The site on this target, a YciI family protein from Bacillaceae, poses a problem of mixed chemistry. Leucines and glycines lie among acidic and basic side chains, so a binder must cover nonpolar surface without burying a charge that has no partner. The binder is a 120-residue nanobody, numbered sequentially along its chain. All structures and binding effects described here are predicted by computation, and none is measured.

Target sequence: MAYFAAILEMKQKELNDLYRPQHLEFLKQLEKEGKVYKKGPFLDGSGGLVIYIADNYDEAKLLAEQDPYIIYGVRSLDLRQWGIV

Starting nanobody: QVQLQESGGGLVQAGGSLRLSCAASGRTLNLDAMAWFRQTPGKEREFVAAIDVRDGSTLYADSVKGRLTISRGNAKNTVSLQMNVLKPDDTAVYYCAAEPDLEDFEYRYWGQGTQVTVSS

Co-folded model of the target and the binder:
Amino acid sequence: MAYFAAILEMKQKELNDLYRPQHLEFLKQLEKEGKVYKKGPFLDGSGGLVIYIADNYDEAKLLAEQDPYIIYGVRSLDLRQWGIV
Amino acid sequence: QVQLQESGGGLVQAGGSLRLSCAASGRTLNLDAMAWFRQTPGKEREFVAAIDVRDGSTLYADSVKGRLTISRGNAKNTVSLQMNVLKPDDTAVYYCAAEPDLEDFEYRYWGQGTQVTVSS
């Protein structure tokens, strides 16, 4: 099990409200499955961070790309493995 | 629902000071964060400062560090923005924003804005 930081930078701000309920439900479901370590917005309003738990980068990428914010182009995805200490 | 009321805007000469206040009211008053943004005509809204109400930590845009200070007010769910050494570039409408639950990934509530004008 490893940790993967998904930085979700705002891209199409006008679509954010439209897809927020689906995004929150997506995260809620993955939290129930034990696949989200932590999450939250950046306080400057530029976007948010989701820390995924997955076996490898390819698995984390598949999870992150299912996010409605990514599917519908609301936010960009920058996904990196995180060496949590 | 939460309602935000800004106050303290106005006209000030360059080098001067101004103190903005924002009070949140409503049935749900446990806020996670409050922030100030500003906007000039024809430009996107710009982040100024935020405070995480839960632990008091603060964040500032680089353009305002050392000159502007966000702090909790004396009343519950109140924040202020102390603005010192003001520059003409600080001229904007200043908006208060608040978020009751940071799991929602953005500031949900916004005030109507207060004009700050800095003359040369």
């Amino acid at each position: 099990m490893a940790y993967f930081a998904a930085i979700l930078e705002m891209k199409q701000k006008e679509l954010n409200d439209l897809y927020r309920p689906q995004h929150l439900e997506f995260l809620k479901q993955l939290e129930k499955e034990g696949k989200v370590y932590k999450k939250g917005p950046f306080l400057d309003g530029s976007g948010g961070l989701v820390i995924y738990i997955a076996d490898n980068y390819d698995e984390a990428k598949l999870l992150a790309e299912q996010d409605p914010y990514i599917i519908y182009g609301v936010r960009s995805l920058d996904l990196r493995q995180w060496g949590i200490v | 629902q939460v309602q935000l009321q800004e106050s303290g805007g106005g006209l000030v000469q360059a080098g001067g000071s101004l103190r903005l206040s924002c009070a949140a009211s409503g049935r749900t008053l446990n806020l996670d964060a409050m922030a100030w943004f500003r906007q000039t005509p024809g430009k996107e809204r710009e982040f100024v400062a935020a405070i995480d109400v839960r632990d008091g930590s603060t964040l500032y845009a680089d353009s305002v560090k050392g000159r502007l200070t966000i702090s909790r007010g004396n009343a519950k769910n109140t924040v202020s923005l102390q603005m010192n050494v003001l520059k003409p570039d600080d001229t904007a409408v200043y908006y208060c924003a608040a978020e009751p639950d940071l799991e929602d990934f953005e500031y949900r509530y916004w005030g109507q804005g207060t004009q700050v004008t800095v003359s040369s």

The nanobody's third binding loop, CDR3, initially faces the target's strand residues K39 to P41, helical N16 and R20, and loop residue L43. CDR2 and the framework meet L43 and D44. Each candidate is compared with the parent sequence, the best design so far. Substitutions are always in the binder.

The first candidate changes CDR3: L to F at position 102, E to I at 103 and F to W at 105. L102 contacts the target's P41 and L43, E103 rests against K39, and F105 covers K39 to P41, G48 and R75. Set against the parent sequence, the variant is predicted to bind less well. F102 keeps the leucine's partners, I103 moves to L24, and W105 reaches L8, L27, L49 and V50 but leaves P41 and R75. Added nonpolar bulk apparently does not ensure a better fit.

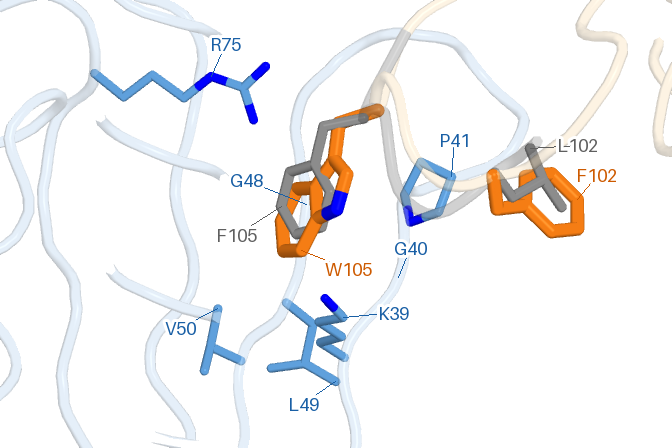
F to W at 105 and L to F at 102 near target K39 to P41 and G48 to V50, with old side chains gray, new ones orange and target residues blue. These views use one predicted model apiece and draw its polar contacts as dashes; the discussion ignores those that don't recur across predictions.

Another candidate carries E to L at position 103, D to S at 104 and F to N at 105. Besides the contacts of E103 and F105, this stretch offers a hydrogen bond from the D104 backbone to the target's R20. The substitutions produce a large loss in predicted binding, and no reliable complex emerges. A polar amide may be a poor substitute for the phenyl ring, although its effect is not isolated.

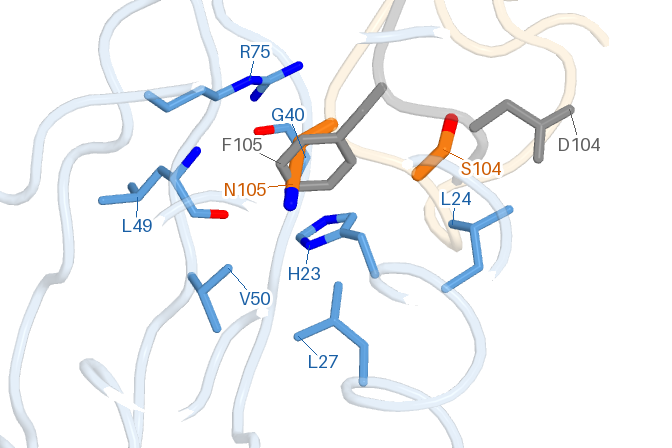
F to N at 105 and D to S at 104, with target H23, L24, L27 and V50.

Next comes F to M at position 105 alone, replacing the ring that lies over the target's K39 to P41 and G48. Owing to this substitution, the modelled complex strengthens, and the candidate becomes the parent sequence. M105 retains K39, G40 and G48 and adds L24, while the binder's D52 comes against L43. A flexible nonpolar chain probably fits between helix and strands more easily than a rigid ring.

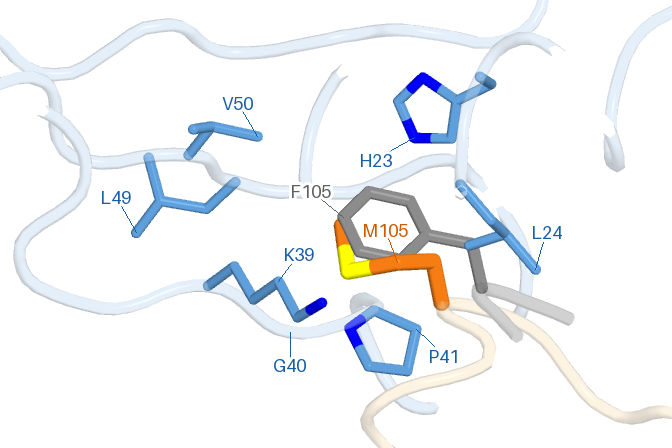
F to M at 105, with target H23, L24, K39, G40 and P41.

In CDR2, D to N at position 52 neutralizes the residue now touching the target's L43. With this substitution, the binder is expected to hold the target more loosely. N52 only grazes L43, and the binder's L102 also loses that contact. Poorer coverage of the leucine may account for the loss in this background.

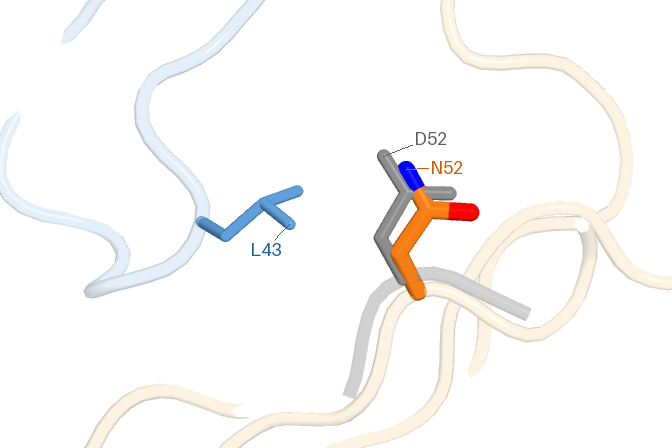
D to N at 52, beside target L43.

The following candidate combines D to S at position 52, M to F at 105 and R to N at 108. D52 contacts the target's L43, M105 spans L24 and the strands, and R108 brushes R20. Its predicted binding is far inferior to that of the parent sequence. S52 and N108 make only marginal contact, F105 trades L24 for L27 and V50, and the binder's F37 and L102 leave D44 and L43, respectively. Undoing the favorable methionine plausibly contributes.

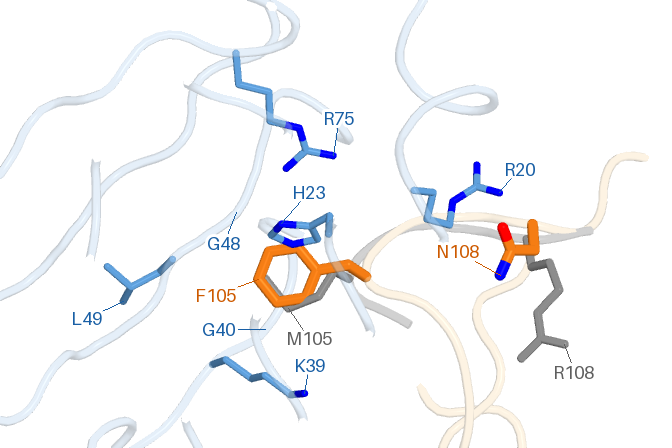
M to F at 105 and R to N at 108, with target R20, K39, G40 and G48.

L to S at position 29, in CDR1, is tested with L to P at 102 and E to D at 103. L29 has no stable partner, whereas L102 meets the target's P41 and L43, and E103 meets K39. Together they produce a large computed loss in binding. S29 remains unengaged and P102 only skims the strand. D103 gains a salt bridge to K39 and a backbone hydrogen bond to H23, and the binder's A33 and P100 reach L43, but M105 loses L24 and K39. Proline's constrained backbone may reshape CDR3 at the methionine's expense.

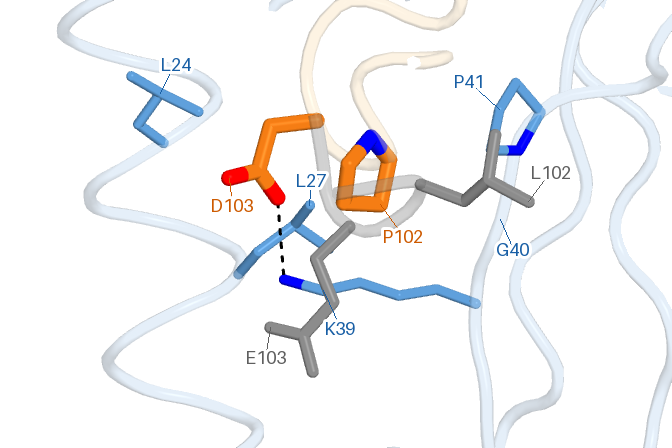
E to D at 103 and L to P at 102, with the old binder laid onto the new pose near target L24 and K39 to P41.

Three glutamates are then replaced: E to L at position 99, E to D at 103 and E to D at 106. E99 has no steady contact and E103 touches the target's K39. E106 hydrogen-bonds to N16 and pairs with R20 and R75, but lies near the like-charged D17. The modelled complex strengthens, and all three substitutions enter the parent sequence. L99 rests on P41, D103 disengages, and D106 keeps the polar bonds without approaching D17. M105 gains H23, L27 and a backbone hydrogen bond to R75, although D52 and L102 lose contacts. New nonpolar contact and reduced repulsion could both contribute.

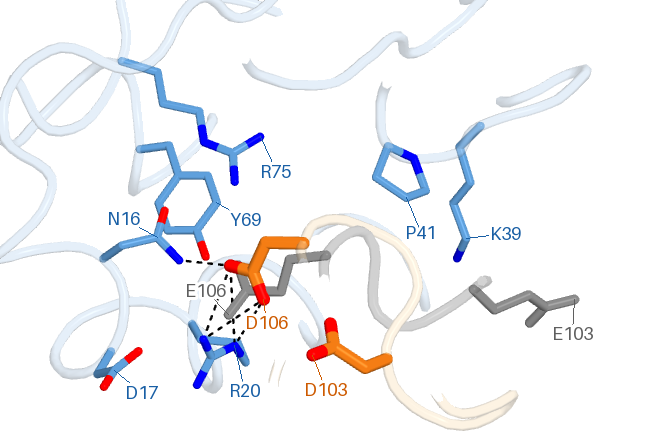
E to D at 106 and at 103, with target N16, D17, R20, K39 and R75.

D to S at position 104 removes a charge that now sits at the fringe of the target's L24 and P41. The binder is predicted to bind about as before, and the parent sequence stands. S104 is similarly peripheral, near G40 and P41, which suggests that the carboxylate contributes little here.

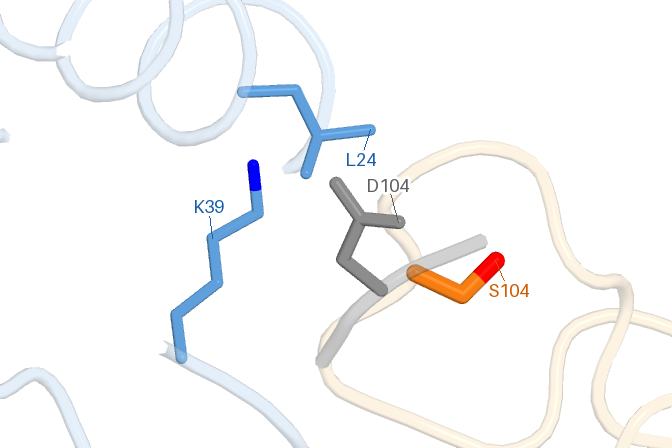
D to S at 104, with target L24 and K39.

A further candidate has D to H at position 52, L to S at 99 and Y to R at 107. D52 grazes the target's L43, L99 contacts P41, and Y107 lies against L43 while hydrogen-bonding to its backbone. Computed binding is far inferior to that of the parent sequence, with no dependable placement on the target. Replacing the leucine and tyrosine with polar or charged residues probably leaves nonpolar surface poorly covered.

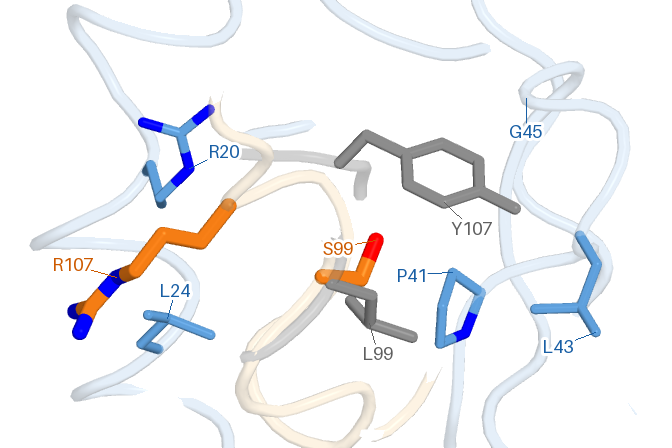
Y to R at 107 and L to S at 99, laid onto the earlier design's pose near target R20, P41 and L43.

A to L at position 33 accompanies D to E at 106 and Y to M at 107. A33 and Y107 both contact the target's L43, and D106 bonds to N16, R20 and R75. The set produces a large predicted loss in binding, and the pose is uncertain. Glutamate served at 106 earlier, so crowding at 33 or loss of the tyrosine seems the likelier cause.

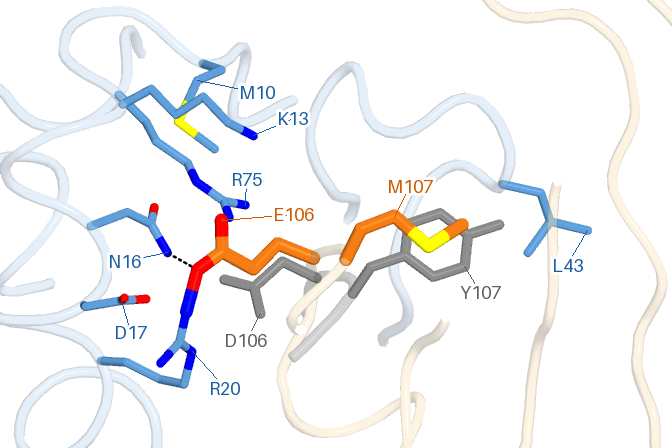
D to E at 106 and Y to M at 107, with target N16, D17, R20, L43 and R75.

The next substitutions are D to F at position 52, L to R at 59 and R to T at 108. D52 is marginal to the target's L43, CDR2's L59 covers L43 and D44, and R108 touches R20 despite their shared charge. The modelled complex weakens greatly. F52 engages L43 and T108 still meets R20, but R59 leaves L43 and hardly reaches D44, while M105 exchanges G48 for L24. The lost leucine contact may outweigh any relief of repulsion.

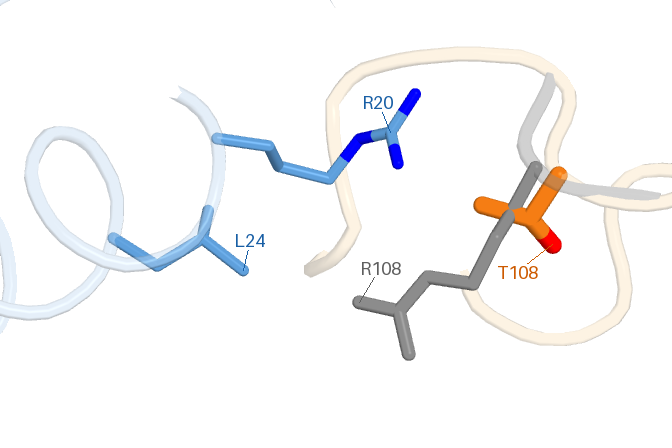
R to T at 108, with target R20 and L24.

A to V at position 50 is combined with D to M at 104 and Y to N at 107. CDR2's A50 touches the target's L43, as does Y107, while D104 is peripheral. The binder is expected to bind far more loosely, and its orientation cannot be assigned with confidence. Two neighbors of L43 change at once, and either could be responsible.

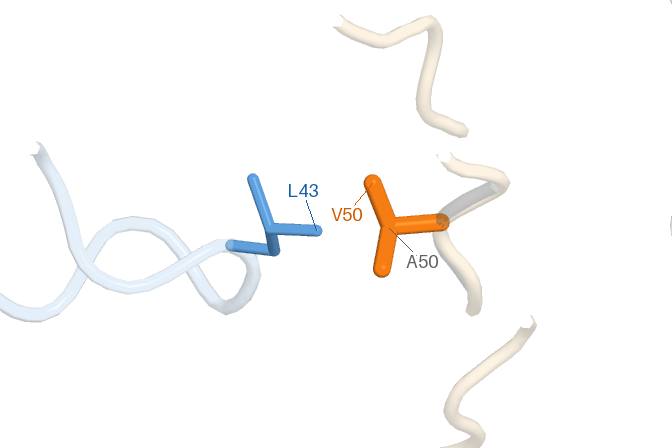
A to V at 50, laid onto the earlier design's pose beside target L43.

Y to V at position 107 tests on its own the residue that both covers and hydrogen-bonds to the target's L43. Against the parent sequence, predicted binding is far inferior. V107 makes no lasting contact, and the binder adopts a different pose. Valine lacks the tyrosine's reach and hydroxyl, so the result suggests that tyrosine anchors the orientation, consistent with the earlier candidates lacking it.

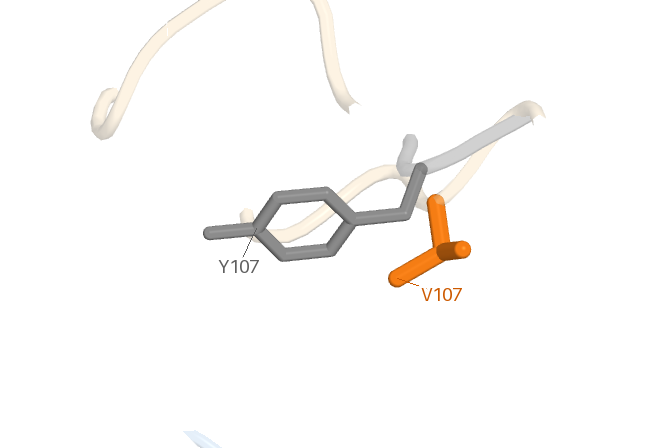
Y to V at 107, with the old binder laid onto the new pose and no target residue close enough to draw.

A to M at position 50 enlarges a small side chain in contact with the target's L43. It produces a large loss in computed binding. M50 still touches L43 and the binder's L102 regains P41, but L59 loses L43, L99 loses P41 and M105 loses G48. The extra volume probably pushes the surfaces apart, as valine may also have done.

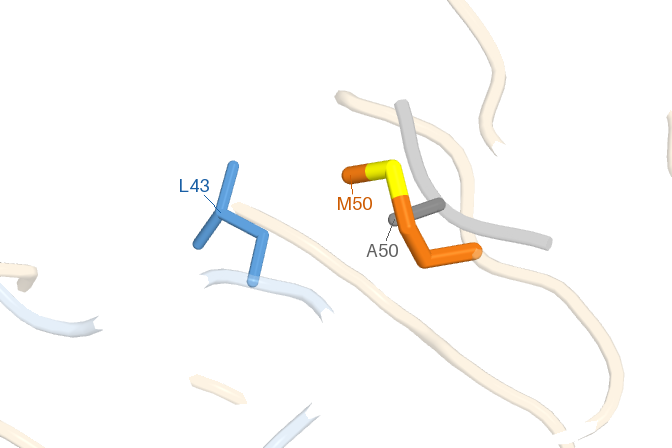
A to M at 50, beside target L43.

Another candidate introduces D to K at position 32, D to N at 52 and P to V at 100. Only D52 touches the target, lightly, at L43. The modelled complex strengthens, and this becomes the parent sequence. None of the new residues adds a contact, while M105 regains L24 and D106 loses its bridge to R75 and nears D17. The contacts do not explain the gain. Since N52 was unfavorable alone in an earlier parent, its effect may be offset here or depend on context.

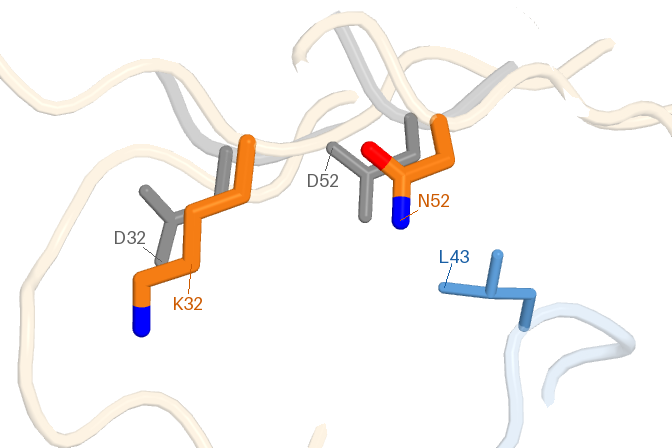
D to N at 52 and D to K at 32, with target L43.

L to F at position 59 is tested with D to F at 106 and Y to L at 107. L59 contacts the target's L43 and D44, D106 bonds to N16 and R20, and Y107 meets L43 and G45. The binder is predicted to bind far more loosely, with no credible arrangement of the complex. The new side chains at 106 and 107 cannot supply the former polar bonds, a likely cause.

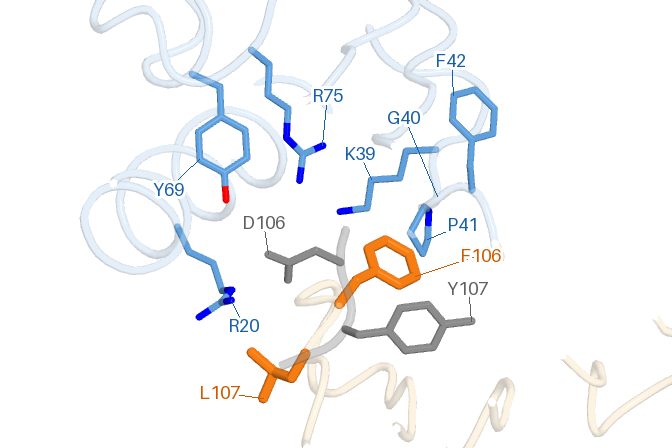
D to F at 106 and Y to L at 107, laid onto the earlier design's pose near target R20, P41 and R75.

The best design overall therefore carries K32, N52, L99, V100, D103, M105 and D106. Its interface is modelled with confidence, and its predicted binding is far better than that of the starting nanobody.

Final sequence: QVQLQESGGGLVQAGGSLRLSCAASGRTLNLKAMAWFRQTPGKEREFVAAINVRDGSTLYADSVKGRLTISRGNAKNTVSLQMNVLKPDDTAVYYCAALVDLDDMDYRYWGQGTQVTVSS

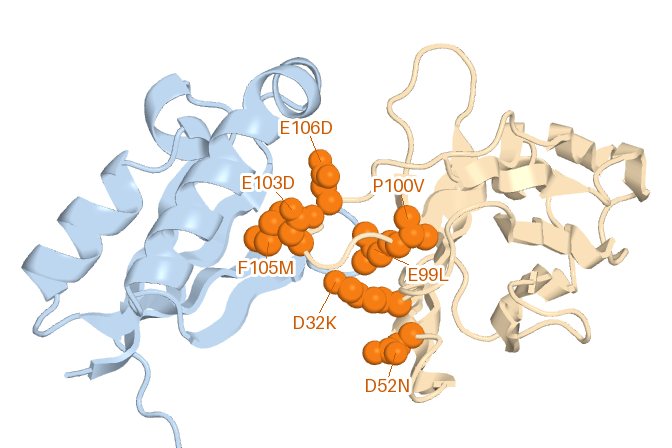
The final complex, with the target pale blue, the binder pale orange and side chains that differ from the start as orange spheres.

For this target, the predictions favor close nonpolar fit secured by a few polar bonds. The target's L43 is best served by binder Y107, which covers it and bonds to its backbone, and by a small A50, with A33 and L59 alongside and F47 against neighboring D44. Position 105 favors flexible methionine between the target's H23, L24 and L27 and its strand residues K39, G40 and G48. Leucine at 99 for P41 and a short acid at 106 for N16 and R20 also appear suitable, although they were introduced together. Position 104 accepts serine as readily as aspartate. The predictions argue most directly against replacing Y107, enlarging A50 or restoring phenylalanine at 105, and more tentatively against a charge at 59 or the loss of the acid at 106.